Q: The target is a HicA family addiction module toxin from Chloroflexota.

Target sequence: MTRLPQIKGDRLVKALQKKDWYIDRSHGSHVIMRNDNKPGSKVVIPVHNKPIKPGILSNILKTTELTIEEIKGLL

Starting nanobody, numbered sequentially like the target: QVKLEESGGGLVQAGGSLRLSCAASERSENIDRMAWFRQAPGAEREFVAVIRWASGRTYYADSVKGRFTISRDNAKVTVYLQMNNLKREDTAVYFCAVKVVRFSGGTTEINYYWGQGTQVTVSS

In silico complex, binder last:
């Protein structure tokens, strides 16, 4: 199934915070998150009024090692 | 803007316990973390404990590990510091701090706020 959910960045940030990702800083409309349990980790979340583009969401899922189902349960 | 209201300080004998509270005038969903700091007379303000709001993960200064416990109540938007086995060196003004993150129309605001402080005095 290739249906990626329509998730806005602010909701994704809050979901990731429940998995120990924390907000390091922001730059413009982008939020930089890190996780102390994943050394050297860094994920950049665009926070706009529009849902995150599918390609960007896919990369975030790969970096955070979370599935769509896990994210949906954290929303 | 954001108000932090600390309470629970006071005078206590060495070996005793106190529980500090700090209520924030902010929506729970906008809180990144809340923390306690302390400042003894003539010293620099030092970190005591922090709780990451969404996950509940905690971290403590080495000097208080095993004696102090930080916790939170999401509904009351309140952080607590349970201080056990108090020592004279724990005497300080204890400050509550909060990191607030708000999202608004493609803009992210990150702000830090401090409380007024509450005095803890450990005698003998």
């Amino acid at each position: 199934m290739t249906r990626l959910p329509q998730i806005k960045g602010d909701r994704l940030v809050k979901a990731l915070q429940k998995k120990d990702w924390y907000i390091d800083r922001s730059h413009g409309s982008h939020v930089i998150m890190r996780n102390d349990n994943k050394p050297g980790s860094k994920v950049v979340i665009p926070v706009h009024n529009k849902p995150i583009k599918p390609g960007i969401l896919s990369n975030i899922l790969k970096t955070t090692e979370l599935t769509i189902e896990e994210i949906k349960g954290l929303l | 803007q954001v108000k932090l209201e600390e309470s629970g300080g006071g005078l206590v004998q060495a070996g005793g316990s106190l529980r500090l509270s700090c209520a924030a005038s902010e929506r729970s969903e906008n809180i990144d973390r809340m923390a306690w700091f302390r400042q003894a007379p003539g010293a620099e303000r030092e970190f005591v404990a922090v709780i990451r709001w969404a996950s509940g993960r905690t971290y403590y200064a080495d000097s208080v590990k095993g004696r102090f416990t930080i916790s939170r109540d999401n509904a009351k938007v309140t952080v607590y510091l349970q201080m056990n086995n108090l020592k004279r060196e724990d005497t300080a003004v204890y400050f509550c701090a909060v990191k607030v993150v708000r999202f608004s129309g493609g803009t992210t605001e990150i702000n830090y706020y401090w409380g007024q402080g509450t005095q803890v005095t450990v005698s003998s």

A: All structures and outcomes here are computed, not measured, with each effect resting on a prediction of the interface.

Q: What would you expect the binder replacement Thr108Lys to do to binding?

A: Probably weaken it. Thr108, in CDR3, rests against the target's Ser26 and Val31. With lysine, no reliable binding pose emerges, perhaps because a long, charged side chain fits poorly beside that valine.

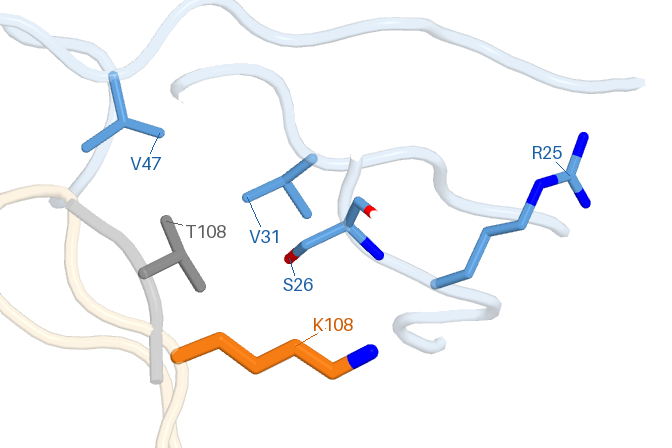
Thr108Lys near target Arg25, Ser26, Val31 and Val47, with the old side chain gray, the new one orange and target residues blue. Only one of the repeated predictions is pictured each time, with dashes for its possible hydrogen bonds; the text follows the consensus of the predictions, so the two can differ.

Q: Does Thr108Val with Ile110Val damage the interface?

A: No, binding likely holds. Position 108 keeps target Val31 and trades Ser26 for Val47, while position 110, also in CDR3, leaves target Arg25 and just grazes Ser26. The starting design remains the running best.

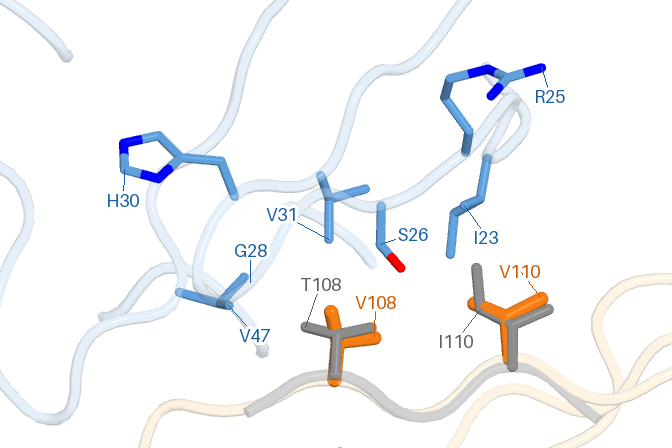
Thr108Val and Ile110Val near target Arg25, Ser26, Val31 and Val47.

Q: True or false: a variant with Val101Arg and Gly105Gln binds about as well as the running best?

A: False; it is predicted to bind worse. In CDR3, Val101 lies against target Ile23 and Gly105 brushes target Asn49. The variant cannot be placed reliably. A charge against Ile23 may be unfavorable, but either replacement could be responsible.

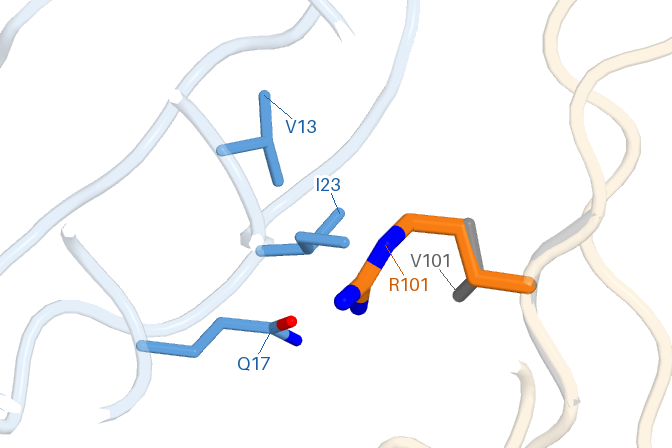
Val101Arg laid onto the earlier design's pose, near target Val13, Gln17 and Ile23.

Q: Do Arg52Lys and Thr108Asp make this a weaker binder?

A: Yes, predicted binding is weaker, and the pose is uncertain. Arg52, in CDR2, leans on target Tyr22 and forms a salt bridge with Asp36. Lysine keeps the charge but lacks arginine's flat end, while aspartate would bring a charge near target Val31. Either might hurt.

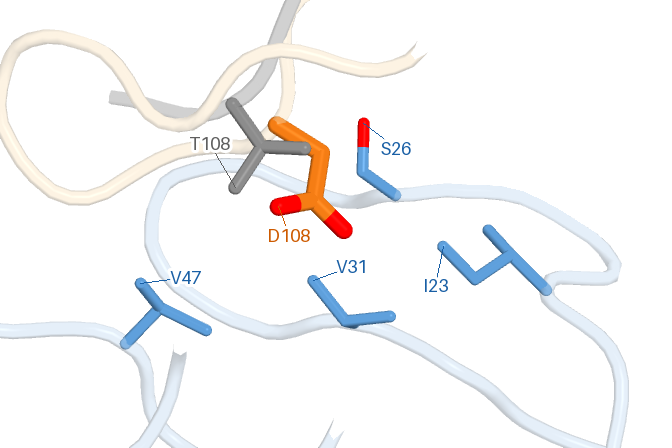
Thr108Asp laid onto the earlier design's pose, near target Ser26, Val31 and Val47.

Q: What should Asp32Tyr with Ser55Gly do to binding?

A: Probably weaken it. Asp32, in CDR1, hydrogen-bonds to target Gln17, and Ser55, in CDR2, to target Asp20. This step replaces both bonding side chains, though without a dependable pose the cause stays open.

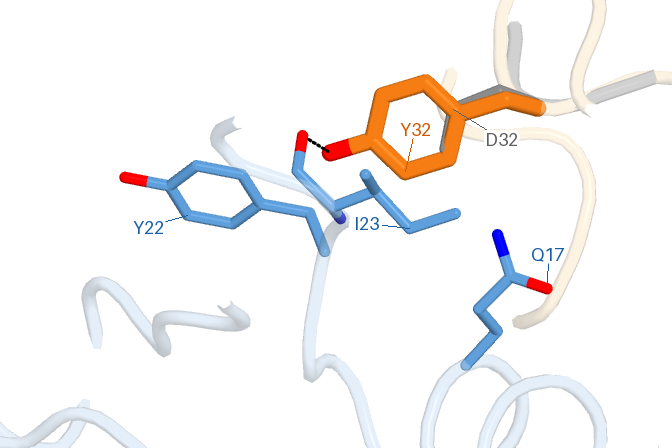
Asp32Tyr near target Gln17, Tyr22 and Ile23.

Q: Does Ser55Ala with Thr108Ala damage the interface?

A: No, it likely benefits binding, and both replacements enter the running best. Ala55 loses the hydrogen bond to target Asp20 but stays against it. Ala108 exchanges packing against target Ser26 and Val31 for a backbone hydrogen bond to Ser26. Smaller side chains may let the loops settle closer, though neither can be credited alone.

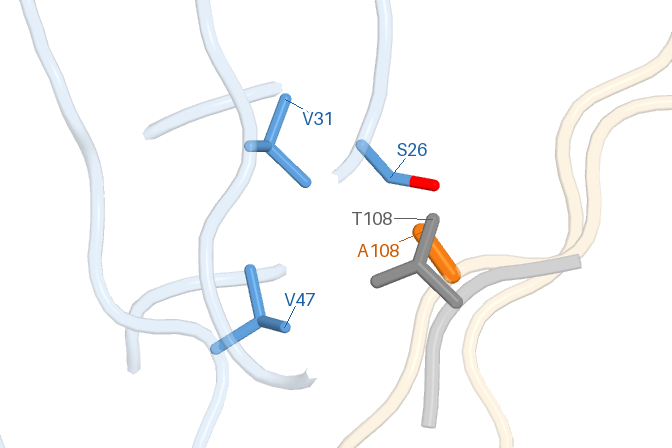
Thr108Ala near target Ser26, Val31 and Val47.

Q: Claim: adding Arg52Phe and Ala55Thr leaves binding about equal. True or false?

A: False; modelled binding is worse. Phe52 still meets target Tyr22 but cannot form the salt bridge with Asp36, and Thr55 shifts from target Asp20 to Lys18. The lost charge pair or the branched threonine could account for it.

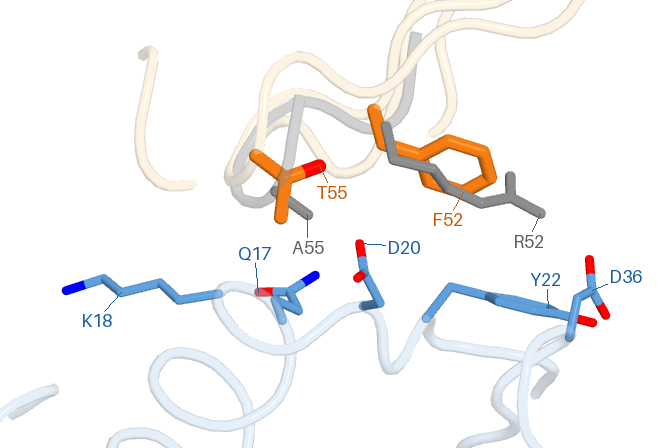
Arg52Phe and Ala55Thr near target Lys18, Asp20, Tyr22 and Asp36.

Q: Is the binder weaker with Phe103Met and Ala108Gly?

A: Yes, far weaker in the prediction, with no trustworthy pose. Phe103, in CDR3, nestles among target Asp10, Val13, Lys14 and Val47. Flexible methionine may fill that patch less well than a rigid ring, and glycine may loosen the loop.

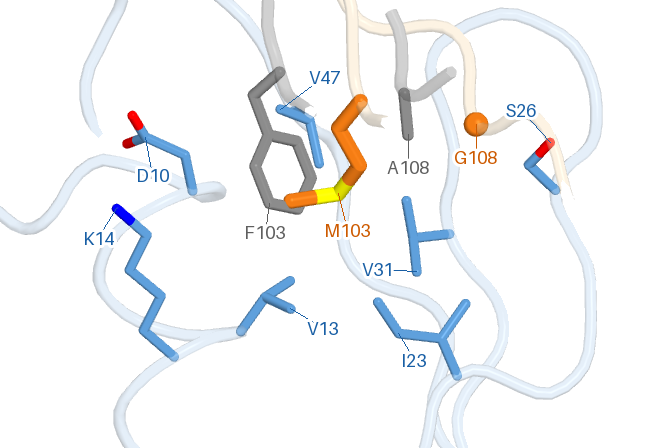
Phe103Met and Ala108Gly near target Asp10, Val13, Lys14, Ser26 and Val47.

Q: What do you expect from Asp32Pro?

A: Probably much weaker binding. Proline cannot make aspartate's hydrogen bond to target Gln17, and it also constrains the backbone, which could distort CDR1. The pose is too uncertain to separate those explanations.

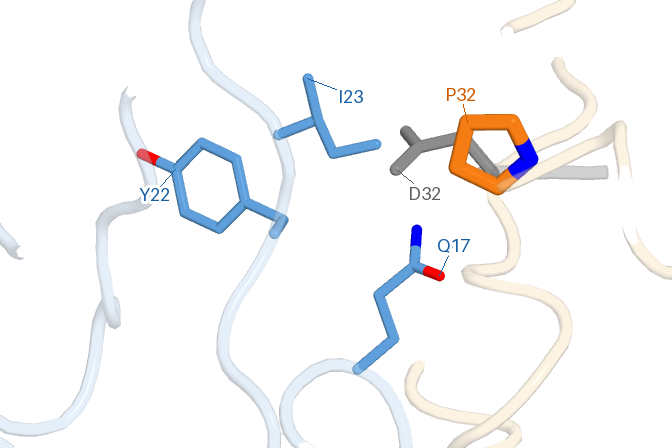
Asp32Pro near target Gln17, Tyr22 and Ile23.

Q: Do Arg52Thr and Ala54Val harm the interface?

A: Yes, binding likely suffers. Thr52 loses target Tyr22 and Asp36, while Val54, in CDR2, sits against target Gln17 and Lys18 as alanine does. New packing by binder Arg33 and Ile110, against target Tyr22 and Ile23 respectively, apparently fails to compensate.

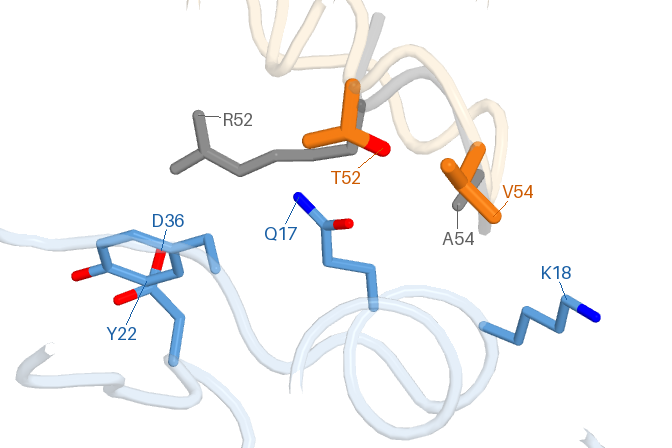
Arg52Thr and Ala54Val near target Gln17, Lys18, Tyr22 and Asp36.

Q: True or false: the Val101Ala variant and the running best bind about equally?

A: False; it is predicted to bind better and becomes the running best. Ala101 only skims target Ile23, but binder Asp32 and Ile110 now close against that residue, and binder Lys99 hydrogen-bonds to the backbone of target Asp24. Ala108 loses its bond to target Ser26, and Ile110 leaves target Arg25. The smaller side chain may give its neighbors room to repack.

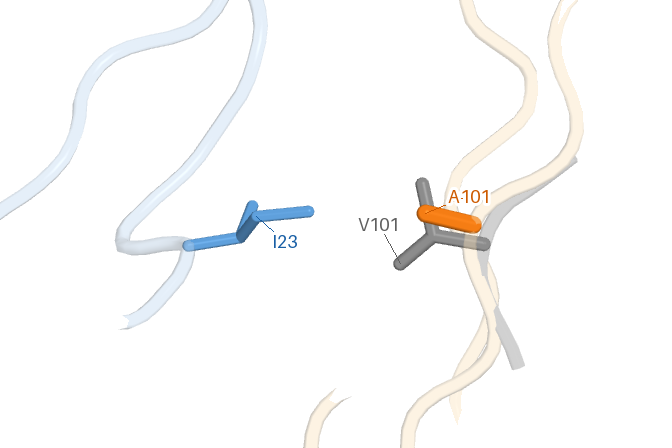
Val101Ala beside target Ile23.

Q: Do Arg52Ser and Ala54Ser make a weaker binder?

A: Yes, a far weaker one is expected. Ser52 gives up target Tyr22 and Asp36 and scarcely reaches Asp20, while Ser54 stays against target Gln17 and Lys18. Binder Arg33 picks up target Tyr22, but it and Lys99 lose hydrogen bonds to the target backbone at Ile23 and Asp24, suggesting a disturbance beyond CDR2.

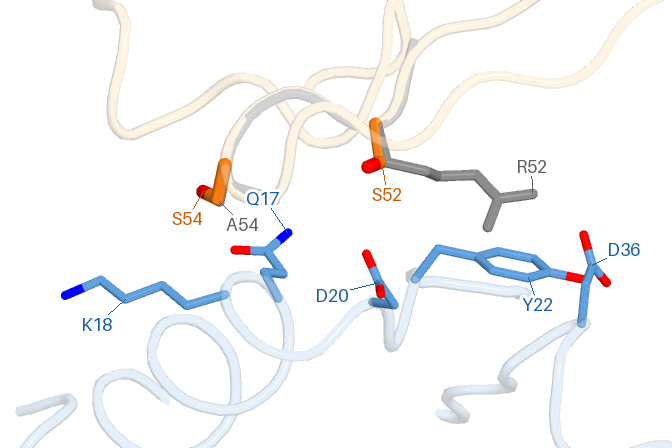
Arg52Ser and Ala54Ser near target Gln17, Lys18, Asp20, Tyr22 and Asp36.

Q: What would Glu29Arg with Phe103Trp do to binding?

A: Probably weaken it greatly. Glu29, in CDR1, lightly touches target Lys14, so arginine puts two positive charges close together. Trp103 keeps target Asp10, Val13 and Val47, loses Lys14, and reaches Ile23 and Val31. Repulsion, an oversized ring or both may outweigh the wider contact.

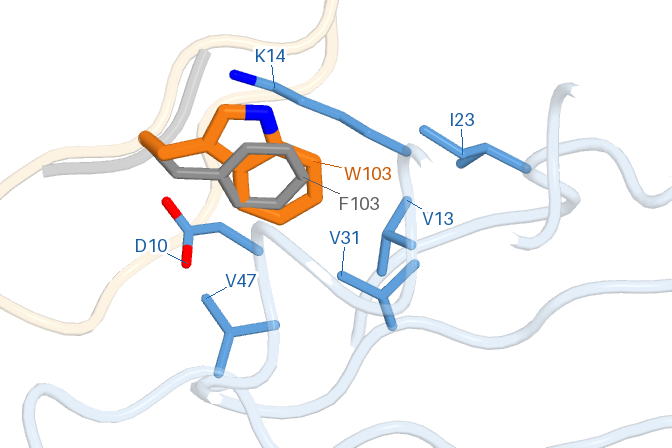
Phe103Trp near target Asp10, Val13, Lys14, Ile23, Val31 and Val47.

Q: Does Ile110Val with Tyr112Thr damage the interface?

A: No, it likely benefits binding greatly, and both join the running best. Val110 lies against target Ile23 and Ser26 just as isoleucine does. Position 112, in CDR3, has no lasting target contact before or after, and binder Lys99 loses a hydrogen bond to target Ile23's backbone. These contacts do not explain the gain.

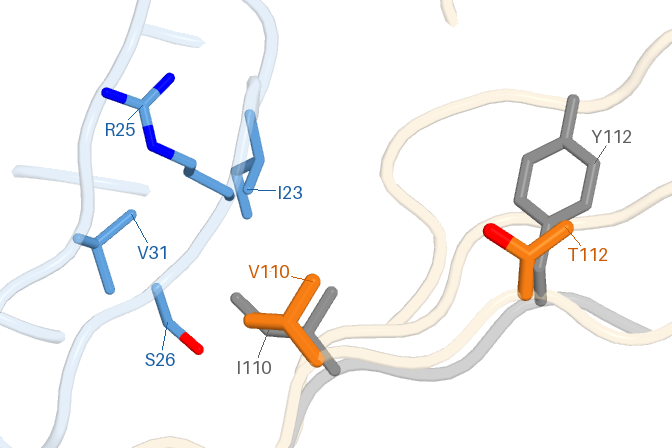
Ile110Val and Tyr112Thr with target Ile23, Arg25, Ser26 and Val31.

Q: Claim: the Glu29Asp variant and the running best bind about equally. True or false?

A: True, about equally in the prediction, so it is not kept. Asp29 turns a glancing contact with target Lys14 into a salt bridge. Such pairs often add little when water competes for them, which may apply here.

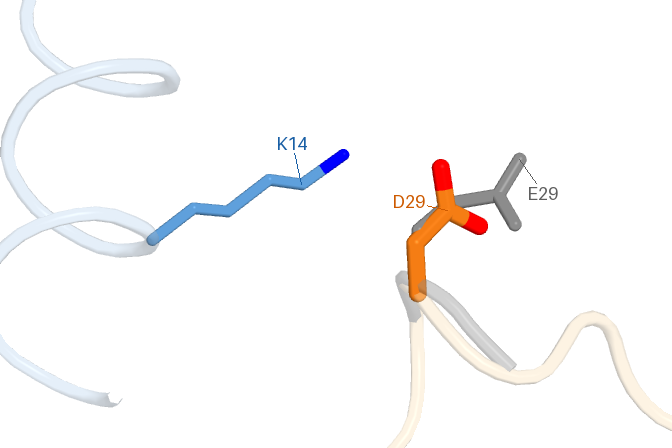
Glu29Asp beside target Lys14.

Q: Is the binder weaker with Ile31Leu and Ala101Val?

A: Not weaker, just equivalent as modelled, and neither is carried forward. Position 31, in CDR1, grazes target Gln17 either way. Val101 restores fuller contact with target Ile23, binder Arg33 meets target Tyr22, and binder Tyr59 hydrogen-bonds to target Asn37. Alanine's earlier advantage may depend on its surroundings.

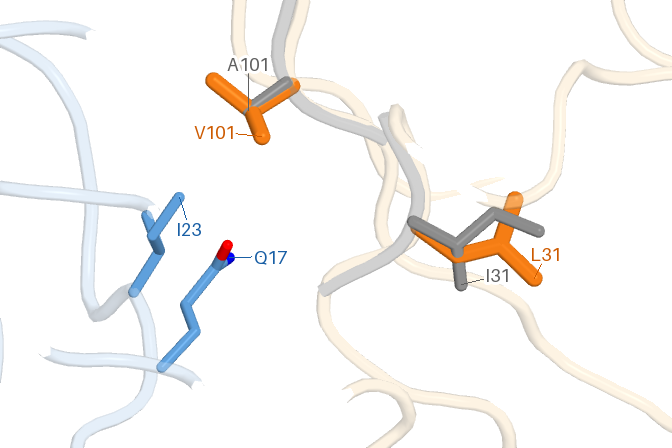
Ile31Leu and Ala101Val near target Gln17 and Ile23.

Q: What would Glu29Tyr do to binding, if anything?

A: Probably nothing, so the running best stands. Tyr29 loses the faint contact with target Lys14, while binder Asn30 and the Ala108 backbone gain hydrogen bonds to target Gln17 and Ser26, respectively. Position 29 seems to contribute little attraction.

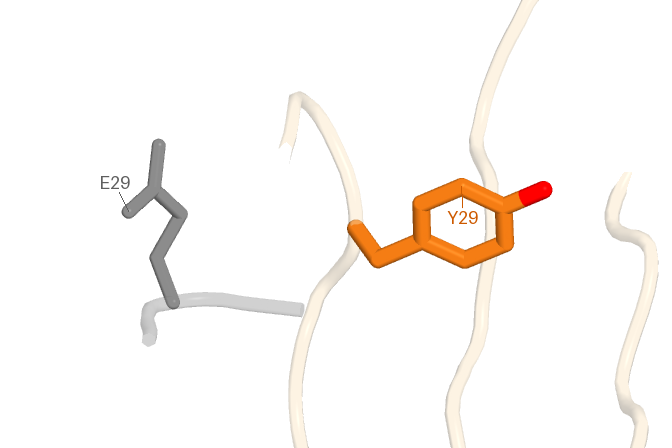
Glu29Tyr with the old binder laid onto the new pose and no target residue close enough to draw.

Q: Does Arg52Asn damage the interface?

A: No, binding likely holds, though arginine stays. Asn52 gives up salt bridges to target Asp20 and Asp36 and only brushes Asp20 and Tyr22. Binder Arg33, Ala55 and Tyr59 gain packing against target Tyr22, Lys18 and Asp36, respectively, which may compensate. Lost charge alone is therefore a doubtful explanation for the earlier steps at position 52.

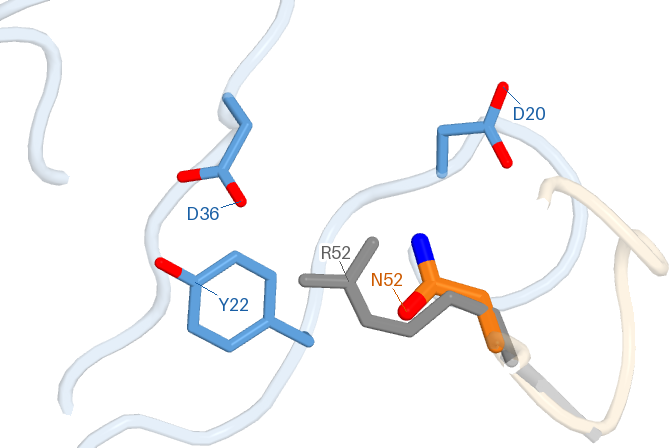
Arg52Asn near target Asp20, Tyr22 and Asp36.

Q: Which design is best overall?

A: The one carrying Ser55Ala, Val101Ala, Thr108Ala, Ile110Val and Tyr112Thr. It is predicted to bind far better than the start, with a confidently modelled interface.

Its sequence: QVKLEESGGGLVQAGGSLRLSCAASERSENIDRMAWFRQAPGAEREFVAVIRWAAGRTYYADSVKGRFTISRDNAKVTVYLQMNNLKREDTAVYFCAVKVARFSGGTAEVNTYWGQGTQVTVSS

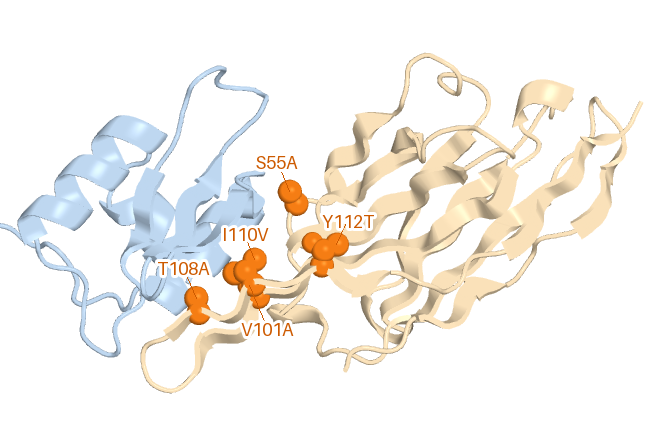
The final complex, with the target pale blue, the binder pale orange and side chains that differ from the start as orange spheres.

Q: What does this target want from a binder?

A: The predictions favor phenylalanine at 103, against target Asp10, Val13, Lys14 and Val47, and aspartate at 32, bonding to target Gln17. Binder Asp32, Arg33 and Lys99 hold the target backbone at Ile23 and Asp24. Binder Arg52, Arg57 and Tyr59 surround target Asp20, with Arg52 also reaching Asp36, although asparagine serves about equally at 52.

Around these, the predictions favor compact side chains: alanine at 54, 55 and 108, alanine or, in some settings, valine at 101, and Val110 together with Thr112.

They disfavor proline at 32 and lysine at 108 most clearly. Evidence from paired replacements also cautions against tyrosine at 32, arginine at 29 or 101, aspartate at 108, and methionine or tryptophan at 103. Extra contacts alone do not ensure better predicted binding.